# Tuning an antibody Fv against a Stage 0 sporulation protein A homolog

Target, the Stage 0 sporulation protein A homolog from Tindallia (possibly a single domain): MKILIVNDSRFETLVLETMLKELGLQTNSCDEYNAIEKARSEAPDLILVNLYMKEINGDVLIEKLKKVLPKGIYVLTSSNEKELRTKMKSKNVTTILKTPASKKDLKEMVKKVSTDYLSQ

Starting Fv, numbered sequentially along each chain: VH: DVQLQESGPSLVKPSQTLSLTCSVTGDSETDPYWSWIRKFPGNRLEYMGFVIDVANTFYNPSLKSRISITRDTSKNQYYLDLNSVTTEDTATYYCANYFFIYWGQGTLVTVSA VL: DIVLTQSPATLSVTPGNSVSLSCRASQSVGRSLHWYQQKSHESPRLLIKYAFTRESGIPSRFSGSGSGTDFTLSINSVETEDFGMYFCQQNWDEALTFGGGTKLEIK

Predicted starting complex, target first:
Amino acid sequence: MKILIVNDSRFETLVLETMLKELGLQTNSCDEYNAIEKARSEAPDLILVNLYMKEINGDVLIEKLKKVLPKGIYVLTSSNEKELRTKMKSKNVTTILKTPASKKDLKEMVKKVSTDYLSQ
Amino acid sequence: DVQLQESGPSLVKPSQTLSLTCSVTGDSETDPYWSWIRKFPGNRLEYMGFVIDVANTFYNPSLKSRISITRDTSKNQYYLDLNSVTTEDTATYYCANYFFIYWGQGTLVTVSA
Amino acid sequence: DIVLTQSPATLSVTPGNSVSLSCRASQSVGRSLHWYQQKSHESPRLLIKYAFTRESGIPSRFSGSGSGTDFTLSINSVETEDFGMYFCQQNWDEALTFGGGTKLEIK
């Protein structure tokens, strides 16, 4: 499973990337400016998108990314749990992940979306 | 809940190594990230660095030549070593989680001859 | 390193009045700006994360606003328990930094 992290925070990106790589997952990252280009060139299976970013919010970016990778798994992340639950009602968002996330939280999220992916 | 407690010497001589321990109790599965932060006299806070999980460390560049942060998962402890201290390293030292939601009580370390 | 400049350095207020504390970043940090309170002889406490999101258990009189380089922490109707130091902190960059702090004290 290939994962793309889209986050404008270099610190959060570093932490998430480190944990996902420790779980044995192929992981790359970019900011919101490069997300569509990276999605095309790398064809990730799962895209982790931060909700609040400097130039574009993650829910809007996911709408654009789905036009490029319609079969991708889209996970919206935020420290704002209330906003995440509101945005989860969108048909474009596969699931949500509250941050800060533990290594266990990431493992459970990947397992859940992988089970759903295989069942389709 | 996670609880953090710093321990170590309150007085260290210049040129020595400052060694502190952060002991973690409670649900450690919710936070694999442990950080060290210090507060100088005059209320200036400085982020020192952190360790992820077992051995992935990230240090403030201003300290990189002198700092080591390590973790012992069997004891639920992580450690700060700061080499070659001077009086300018006198501060209150805190351990904290990844997003600084949980903080230890802090321990004052004085560097003096 | 990204410098966070807090103003004023000291703010004297009578309980019941409202105040605003400023944090200015030397370059844009998006919304990756957080606010902490530290009372005397206590550890820092997270108040506001990501510019405007209150941490669980923080009273509604605390609110945050701003993005990019200019951020404000507002305290509506200051209570006696609110006196202490307030710090901003950014985690947009890998080199995390704190502001110099604002001391909120009784007038």
């Amino acid at each position: 499973m290939k994962i793309l992290i889209v986050n404008d925070s270099r610190f959060e990106t570093l932490v998430l990337e480190t944990m996902l790589k420790e779980l044995g997952l192929q992981t790359n990252s970019c900011d919101e400016y490069n997300a569509i280009e990276k999605a095309r060139s790398e064809a990730p299976d799962l895209i982790l998108v931060n909700l609040y970013m400097k130039e574009i919010n993650g829910d809007v970016l996911i709408e654009k990314l789905k036009k490029v990778l319609p079969k991708g798994i889209y996970v919206l992340t935020s420290s704002n749990e209330k906003e995440l639950r509101t945005k989860m009602k969108s048909k474009n968002v596969t699931t949500i992940l509250k941050t800060p996330a533990s290594k266990k939280d990431l493992k459970e999220m990947v397992k859940k979306v992988s089970t759903d992916y295989l069942s389709q | 809940d996670v609880q953090l407690q710093e321990s170590g010497p309150s007085l260290v001589k210049p040129s020595q190594t400052l060694s502190l321990t952060c002991s973690v109790t409670g649900d450690s599965e919710t936070d694999p990230y442990w950080s060290w932060i210090r507060k100088f006299p005059g209320n200036r806070l400085e982020y020192m660095g952190f360790v992820i999980d077992v051995a992935n460390t990230f240090y403030n560049p201003s300290l990189k030549s002198r700092i080591s942060i390590t973790r012992d998962t069997s004891k639920n402890q992580y450690y700060l070593d700061l080499n070659s201290v001077t009086t300018e390293d006198t501060a209150t030292y805190y351990c904290a989680n990844y997003f600084f939601i949980y903080w230890g009580q802090g321990t004052l370390v004085t560097v003096s001859a | 390193d990204i410098v966070l400049t807090q103003s004023p350095a000291t703010l004297s207020v009578t309980p019941g009045n409202s105040v605003s504390l400023s944090c200015r970043a030397s370059q844009s940090v998006g919304r990756s700006l957080h606010w902490y309170q530290q009372k005397s002889h206590e550890s820092p406490r997270l108040l506001i994360k990501y510019a405007f999101t209150r941490e669980s258990g923080i009273p509604s009189r605390f609110s945050g606003s701003g993005s990019g380089t200019d951020f404000t922490l507002s305290i509506n109707s200051v209570e006696t328990e609110d006196f202490g130091m307030y710090f901003c902190q950014q985690n947009w960059d890998e080199a995390l930094t704190f502001g110099g702090g604002t001391k909120l004290e009784i007038k």

All structures and changes in binding described here are predicted, not measured.

## Trial 1: heavy-chain Y33→H and F50→P, light-chain L96→K

What happens when three hydrophobic contact residues change together?

Result: The modelled interface deteriorates sharply, leaving no reliable pose. In the starting design, Y33 rests on target V15 and M19, while F50 and L96 flank target F11. Losing this nonpolar cover may be responsible, though no single mutation can be blamed.

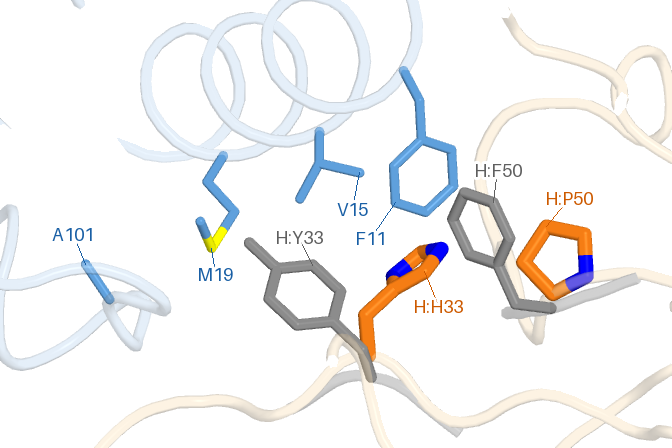
Heavy-chain Y33→H and F50→P, overlaid on the earlier pose near target F11, V15 and M19, with old side chains gray, new ones orange and target residues blue. Dashes in these pictures mark polar contacts in a single prediction; a bond that most other predictions lack is treated as absent in the text.

## Trial 2: heavy-chain E29→N and P32→D, light-chain W92→Y

How does a smaller CDR-L3 aromatic fare alongside two CDR-H1 mutations?

Result: The modelled interaction gets stronger, and all three enter the baseline. Y92 lies against target D8 and S9, keeping the tryptophan's backbone hydrogen bond to target R10. N29 gives up a salt bridge to target K104, and D32 finds no lasting partner, so the gain has no obvious source.

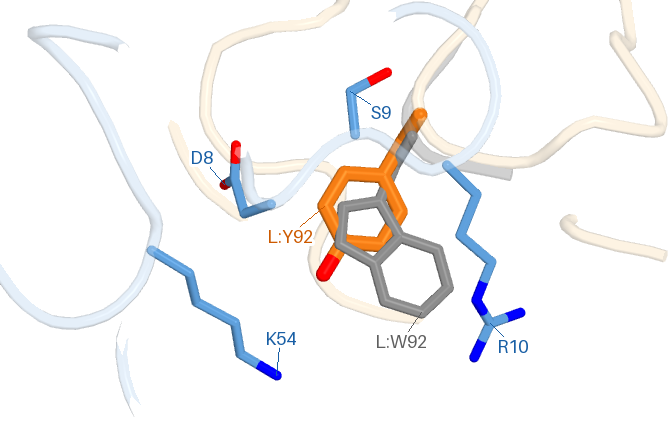
Light-chain W92→Y beside target D8, S9 and R10.

## Trial 3: heavy-chain Y33→R, light-chain E94→D

What do arginine in CDR-H1 and a shorter acid in CDR-L3 bring?

Result: The pair is predicted to impair binding. R33 forms a salt bridge with target E22, as does D94 with target R10. However, R33 loses the tyrosine's contact with target M19 and approaches the likewise positive target K103, which may outweigh both bridges.

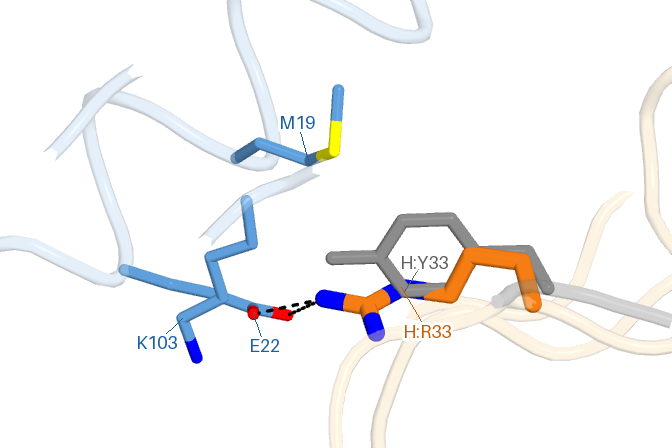
Heavy-chain Y33→R near target M19, E22 and K103.

## Trial 4: light-chain Y50→F and Y92→M

Do these tyrosines in CDR-L2 and CDR-L3 matter?

Result: Predicted binding is essentially unchanged. F50 still touches target E12 and S79 but cannot hydrogen-bond to E12. M92 preserves the contacts with target D8, S9 and R10 and reaches target K54, suggesting that this position needs no ring.

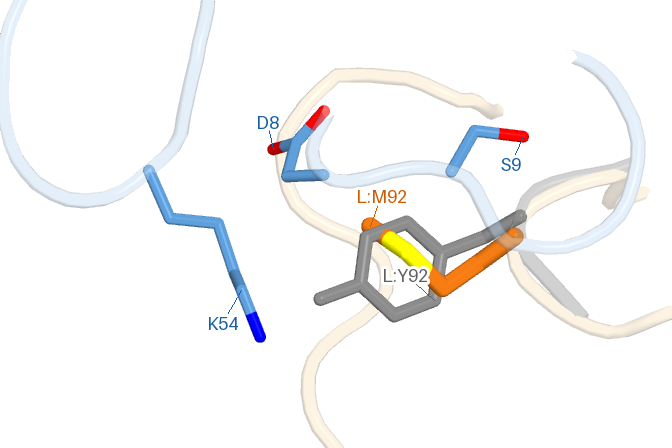
Light-chain Y92→M with target D8, S9 and K54.

## Trial 5: heavy-chain Y33→G and Y98→F, light-chain L96→R

What follows from trimming two tyrosines and placing arginine beside target F11?

Result: The modelled interface holds about level. G33 loses the hydrogen bond to target E22 and most contact with target M19. F98, in CDR-H3, drops contacts with target F11 and A101 but picks up M19, perhaps compensating. R96 still lies against F11, as the leucine does.

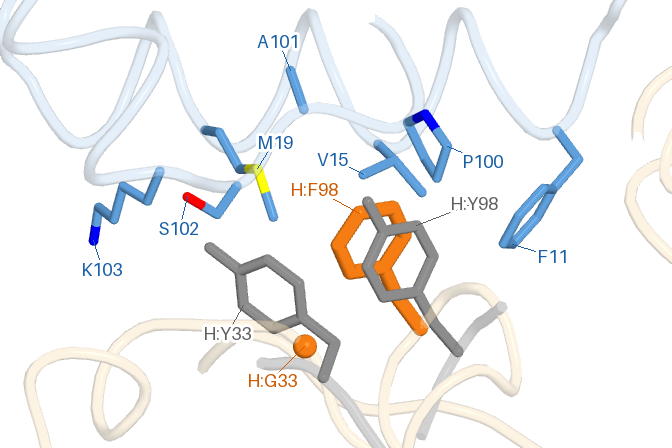
Heavy-chain Y98→F and Y33→G around target F11, V15, M19 and P100.

## Trial 6: heavy-chain I52→L, light-chain G30→V

How does the target receive a leucine in CDR-H2 and a valine in CDR-L1?

Result: These mutations are expected to help, and both join the baseline. L52 meets target T18 just as isoleucine does. Where glycine only grazes target D8, V30 settles against target Y52, M53 and K54, and light-chain Y92 gains hydrogen bonds to the target's D8–F11 stretch. The added packing plausibly contributes, though neither mutation is tested alone.

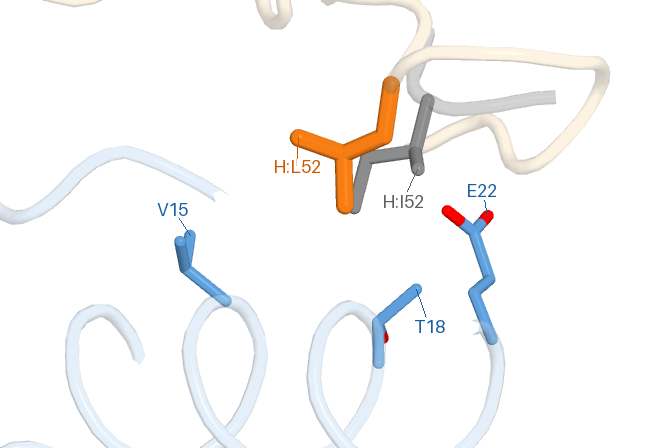
Heavy-chain I52→L near target V15, T18 and E22.

## Trial 7: heavy-chain D53→F, light-chain S32→W

What do large aromatics do in place of small polar residues in CDR-H2 and CDR-L1?

Result: The modelled interaction gets much weaker. F53 removes a repulsion with target E22, but also a salt bridge to target K103. W32, replacing a scarcely engaged serine, touches target N7, D8, S9, E12 and N50. Its bulk may displace its neighbours: light-chain Y92 loses hydrogen bonds to target D8 and S9, and light-chain V30 leaves target Y52.

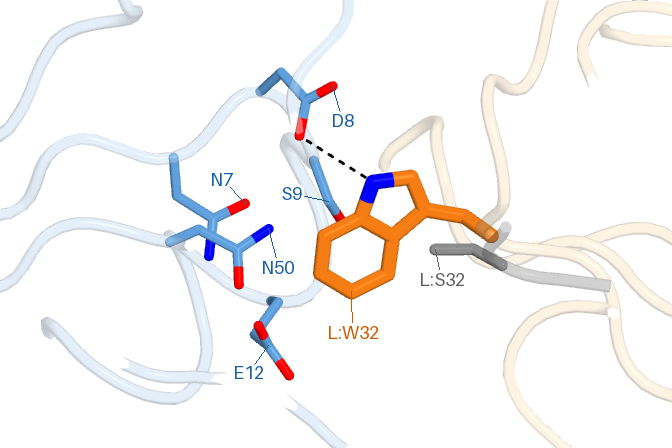
Light-chain S32→W among target N7, D8, S9, E12 and N50.

## Trial 8: heavy-chain V54→H, light-chain Y92→D

How does an acid facing target D8 and K54 fare, together with histidine in CDR-H2?

Result: The combination is expected to hurt. Neither valine nor histidine at heavy-chain 54 holds a target contact. D92 gains a salt bridge to target K54 but swaps hydrogen bonds to target D8 for like-charge repulsion, the likelier cost.

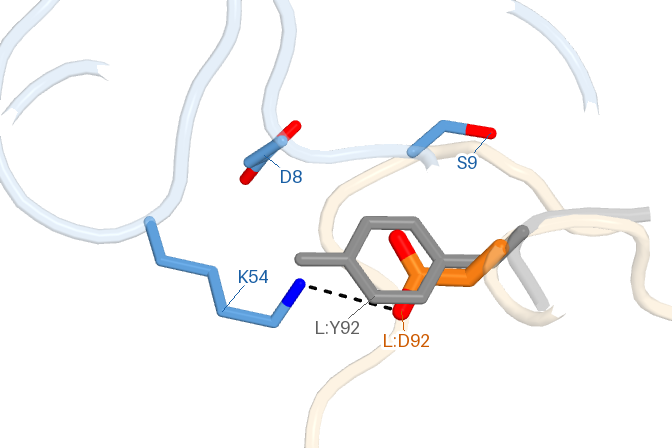
Light-chain Y92→D with target D8, S9 and K54.

## Trial 9: light-chain R31→P and Y50→F

What if the CDR-L2 phenylalanine comes with a proline in CDR-L1?

Result: The modelled interface deteriorates. F50 again forfeits the hydrogen bond to target E12. P31 lacks the arginine's contact with target Y52, and light-chain V30 slips off target Y52 and K54. Since trial 4 tolerates F50, proline reshaping the loop is a reasonable suspect.

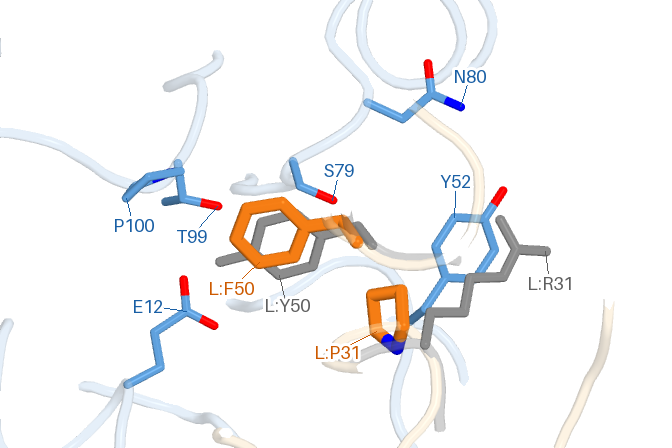
Light-chain Y50→F and R31→P near target E12, Y52, S79 and P100.

## Trial 10: heavy-chain D32→I, light-chain E94→Y

Can uncharged side chains replace acids in CDR-H1 and CDR-L3?

Result: Predicted binding stays much the same. I32 loses a hydrogen bond that D32 now makes to the backbone of target K103. Y94 trades a salt bridge with target R10 for broader contact across target R10, F11 and L14, possibly an even exchange.

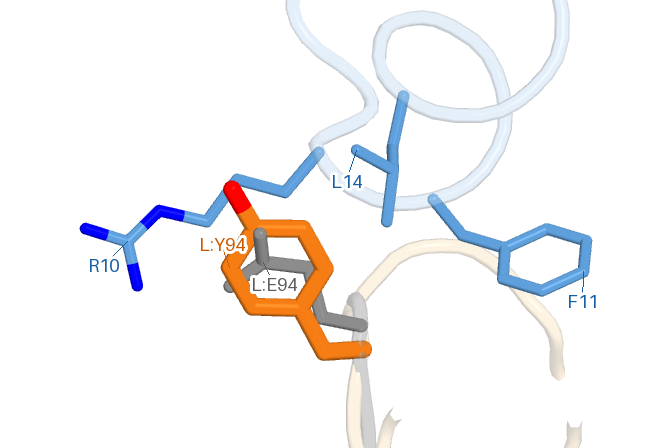
Light-chain E94→Y beside target R10, F11 and L14.

## Trial 11: heavy-chain L52→N, light-chain V30→I

What happens when one contact turns polar and another grows by a carbon?

Result: The pair is predicted to impair binding severely, and no dependable pose emerges. In the baseline, L52 covers target T18, and V30 meets target Y52, M53 and K54. Asparagine may suit the first patch poorly, or isoleucine may crowd the second; without a pose, the cause stays open.

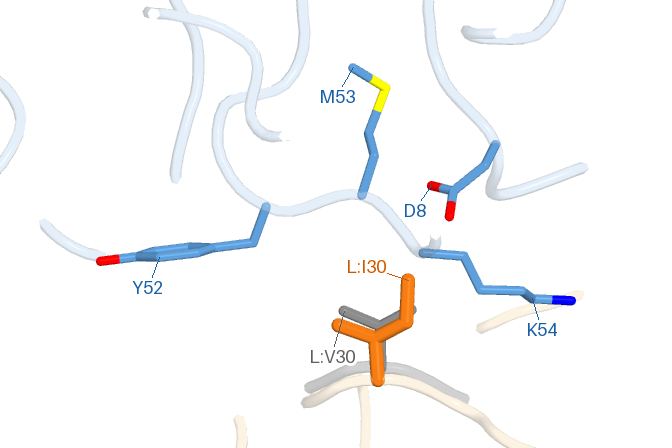
Light-chain V30→I, overlaid on the earlier pose near target Y52, M53 and K54.

## Trial 12: heavy-chain Y98→L, light-chain T53→Q

What comes of a smaller CDR-H3 residue and a longer one in CDR-L2?

Result: The modelled interface improves, and both mutations pass into the baseline. L98 contacts target F11 and V15 instead of F11 and P100, while heavy-chain F99 also reaches F11. Q53 hydrogen-bonds to the side chain and backbone of target S79, where threonine has no stable contact in the preceding baseline. Either snugger packing or the glutamine's reach could explain the gain.

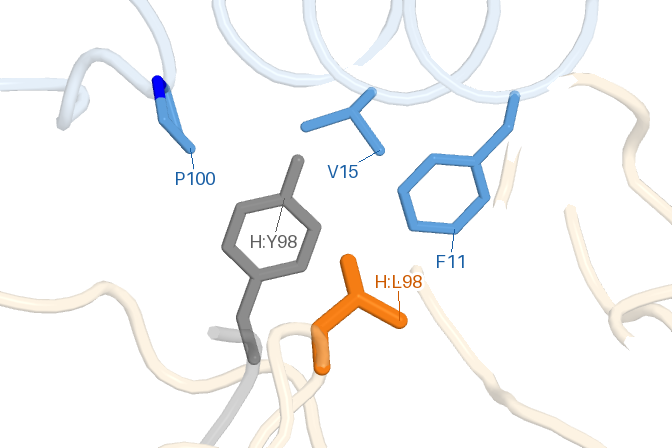
Heavy-chain Y98→L with target F11, V15 and P100.

## Trial 13: light-chain V30→L and R31→A

How does CDR-L1 respond to a longer aliphatic residue and the removal of its arginine?

Result: The modelled interaction hardly shifts. L30 keeps target K54 and exchanges target Y52 for M53. A31 abandons both Y52 and a salt bridge to target E83. The arginine thus seems dispensable here, consistent with a backbone effect of proline in trial 9.

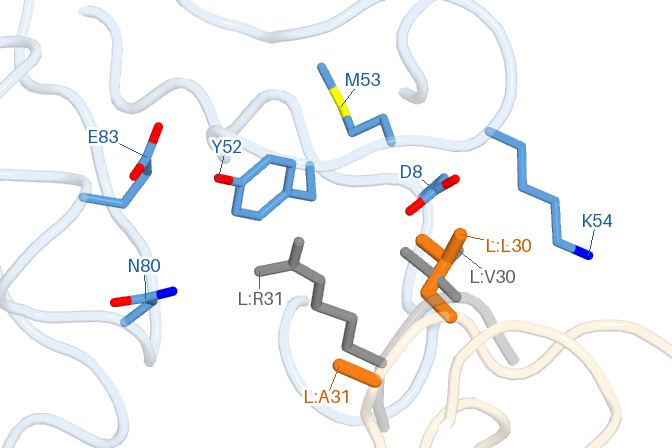
Light-chain V30→L and R31→A near target Y52, M53, K54 and E83.

## Trial 14: heavy-chain N29→D and N56→D, light-chain E94→V

What does adding acids to CDR-H1 and CDR-H2 while removing one from CDR-L3 do?

Result: No clear change in binding is predicted. D29 only brushes target S102. D56, replacing a loosely engaged asparagine, forms a salt bridge with target K21. V94 extends the glutamate's contact with target R10 to F11 and L14, as tyrosine does in trial 10.

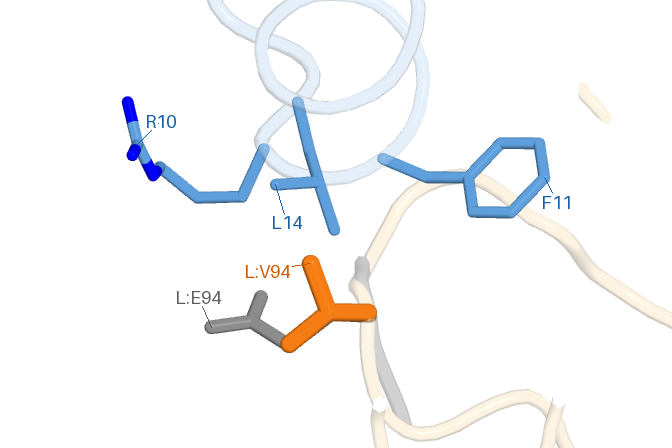
Light-chain E94→V beside target R10, F11 and L14.

## Trial 15: light-chain N91→D and Y92→Q

How do an acid and an amide fare side by side in CDR-L3?

Result: The modelled interface neither improves nor deteriorates appreciably. D91 touches target F11 as asparagine does. Q92 loses contact with target K54 but keeps the hydrogen bonds along target D8–F11, probably because a neutral amide can donate to D8 without repelling it.

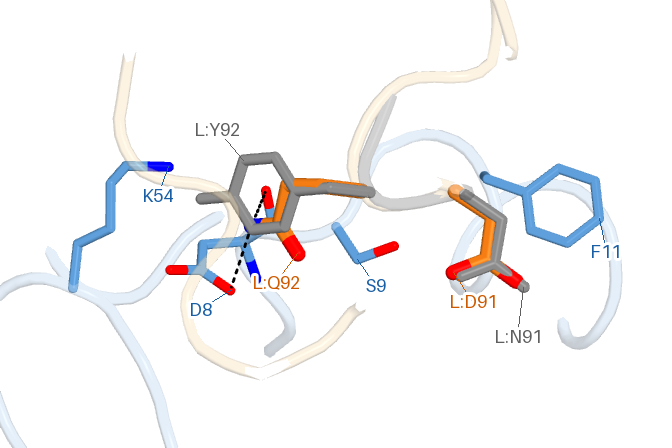
Light-chain Y92→Q and N91→D with target D8, S9, F11 and K54.

## Trial 16: heavy-chain Y33→D and L52→Y

What if CDR-H1 gives up a tyrosine and CDR-H2 gains one?

Result: The modelled interaction gets weaker. Y52 spreads over target V15, T18 and M19 but leaves target L14. D33 loses target M19 and E22, and heavy-chain D31 detaches from target M19, S102 and K103. Since trial 5 tolerates glycine at 33, the new charge or the bulk at 52 may matter more than the missing ring.

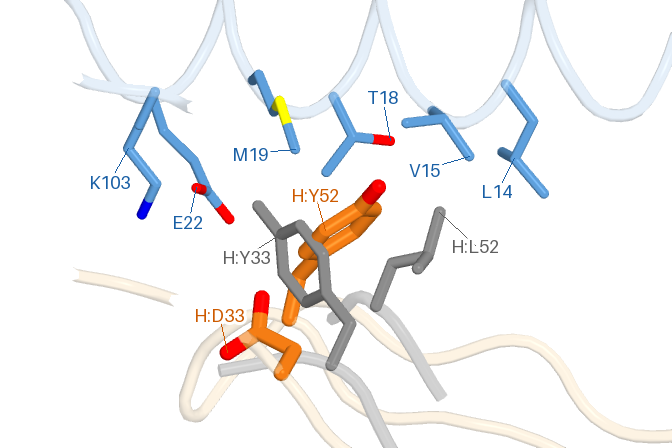
Heavy-chain L52→Y and Y33→D near target L14, V15, T18, M19 and E22.

## The final design

The best design comes from trial 12. It carries heavy-chain E29→N, P32→D, I52→L and Y98→L, plus light-chain G30→V, T53→Q and W92→Y. It has a confidently modelled interface and is predicted to bind far better than the start.

Final sequence: VH: DVQLQESGPSLVKPSQTLSLTCSVTGDSNTDDYWSWIRKFPGNRLEYMGFVLDVANTFYNPSLKSRISITRDTSKNQYYLDLNSVTTEDTATYYCANLFFIYWGQGTLVTVSA VL: DIVLTQSPATLSVTPGNSVSLSCRASQSVVRSLHWYQQKSHESPRLLIKYAFQRESGIPSRFSGSGSGTDFTLSINSVETEDFGMYFCQQNYDEALTFGGGTKLEIK

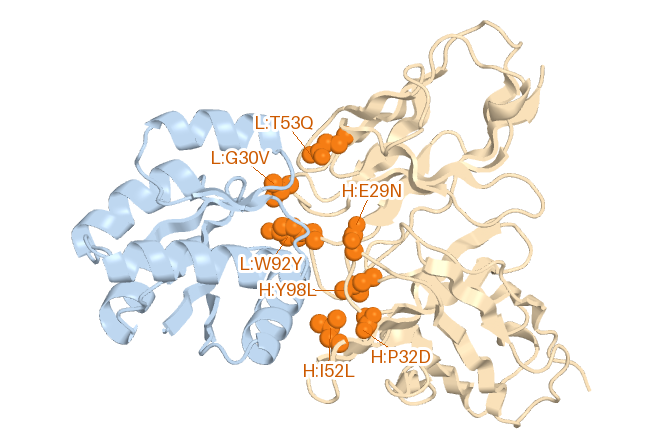
The final complex, with the target pale blue, the binder pale orange and side chains that differ from the start as orange spheres.

## What this target wants

The predictions favor hydrophobic cover for the target helix bearing F11, L14, V15, T18 and M19. Heavy-chain F50, L98 and F99 and light-chain L96 surround F11, while heavy-chain L52 and Y33 continue along the helix.

At the target loops, they favor an uncharged light-chain 92 that preserves backbone bonding around target R10, valine or leucine at light-chain 30 against target K54, and glutamine at light-chain 53 reaching target S79. Light-chain 94 accepts glutamate, tyrosine or valine, and extra salt bridges bring no dependable predicted gain.

Because mutations come in groups, the cautions are inferences. The predictions disfavor combinations with charge at heavy-chain 33, asparagine or tyrosine at heavy-chain 52, an acid facing target D8, proline at heavy-chain 50 or light-chain 31, or large aromatics at light-chain 32 and heavy-chain 53.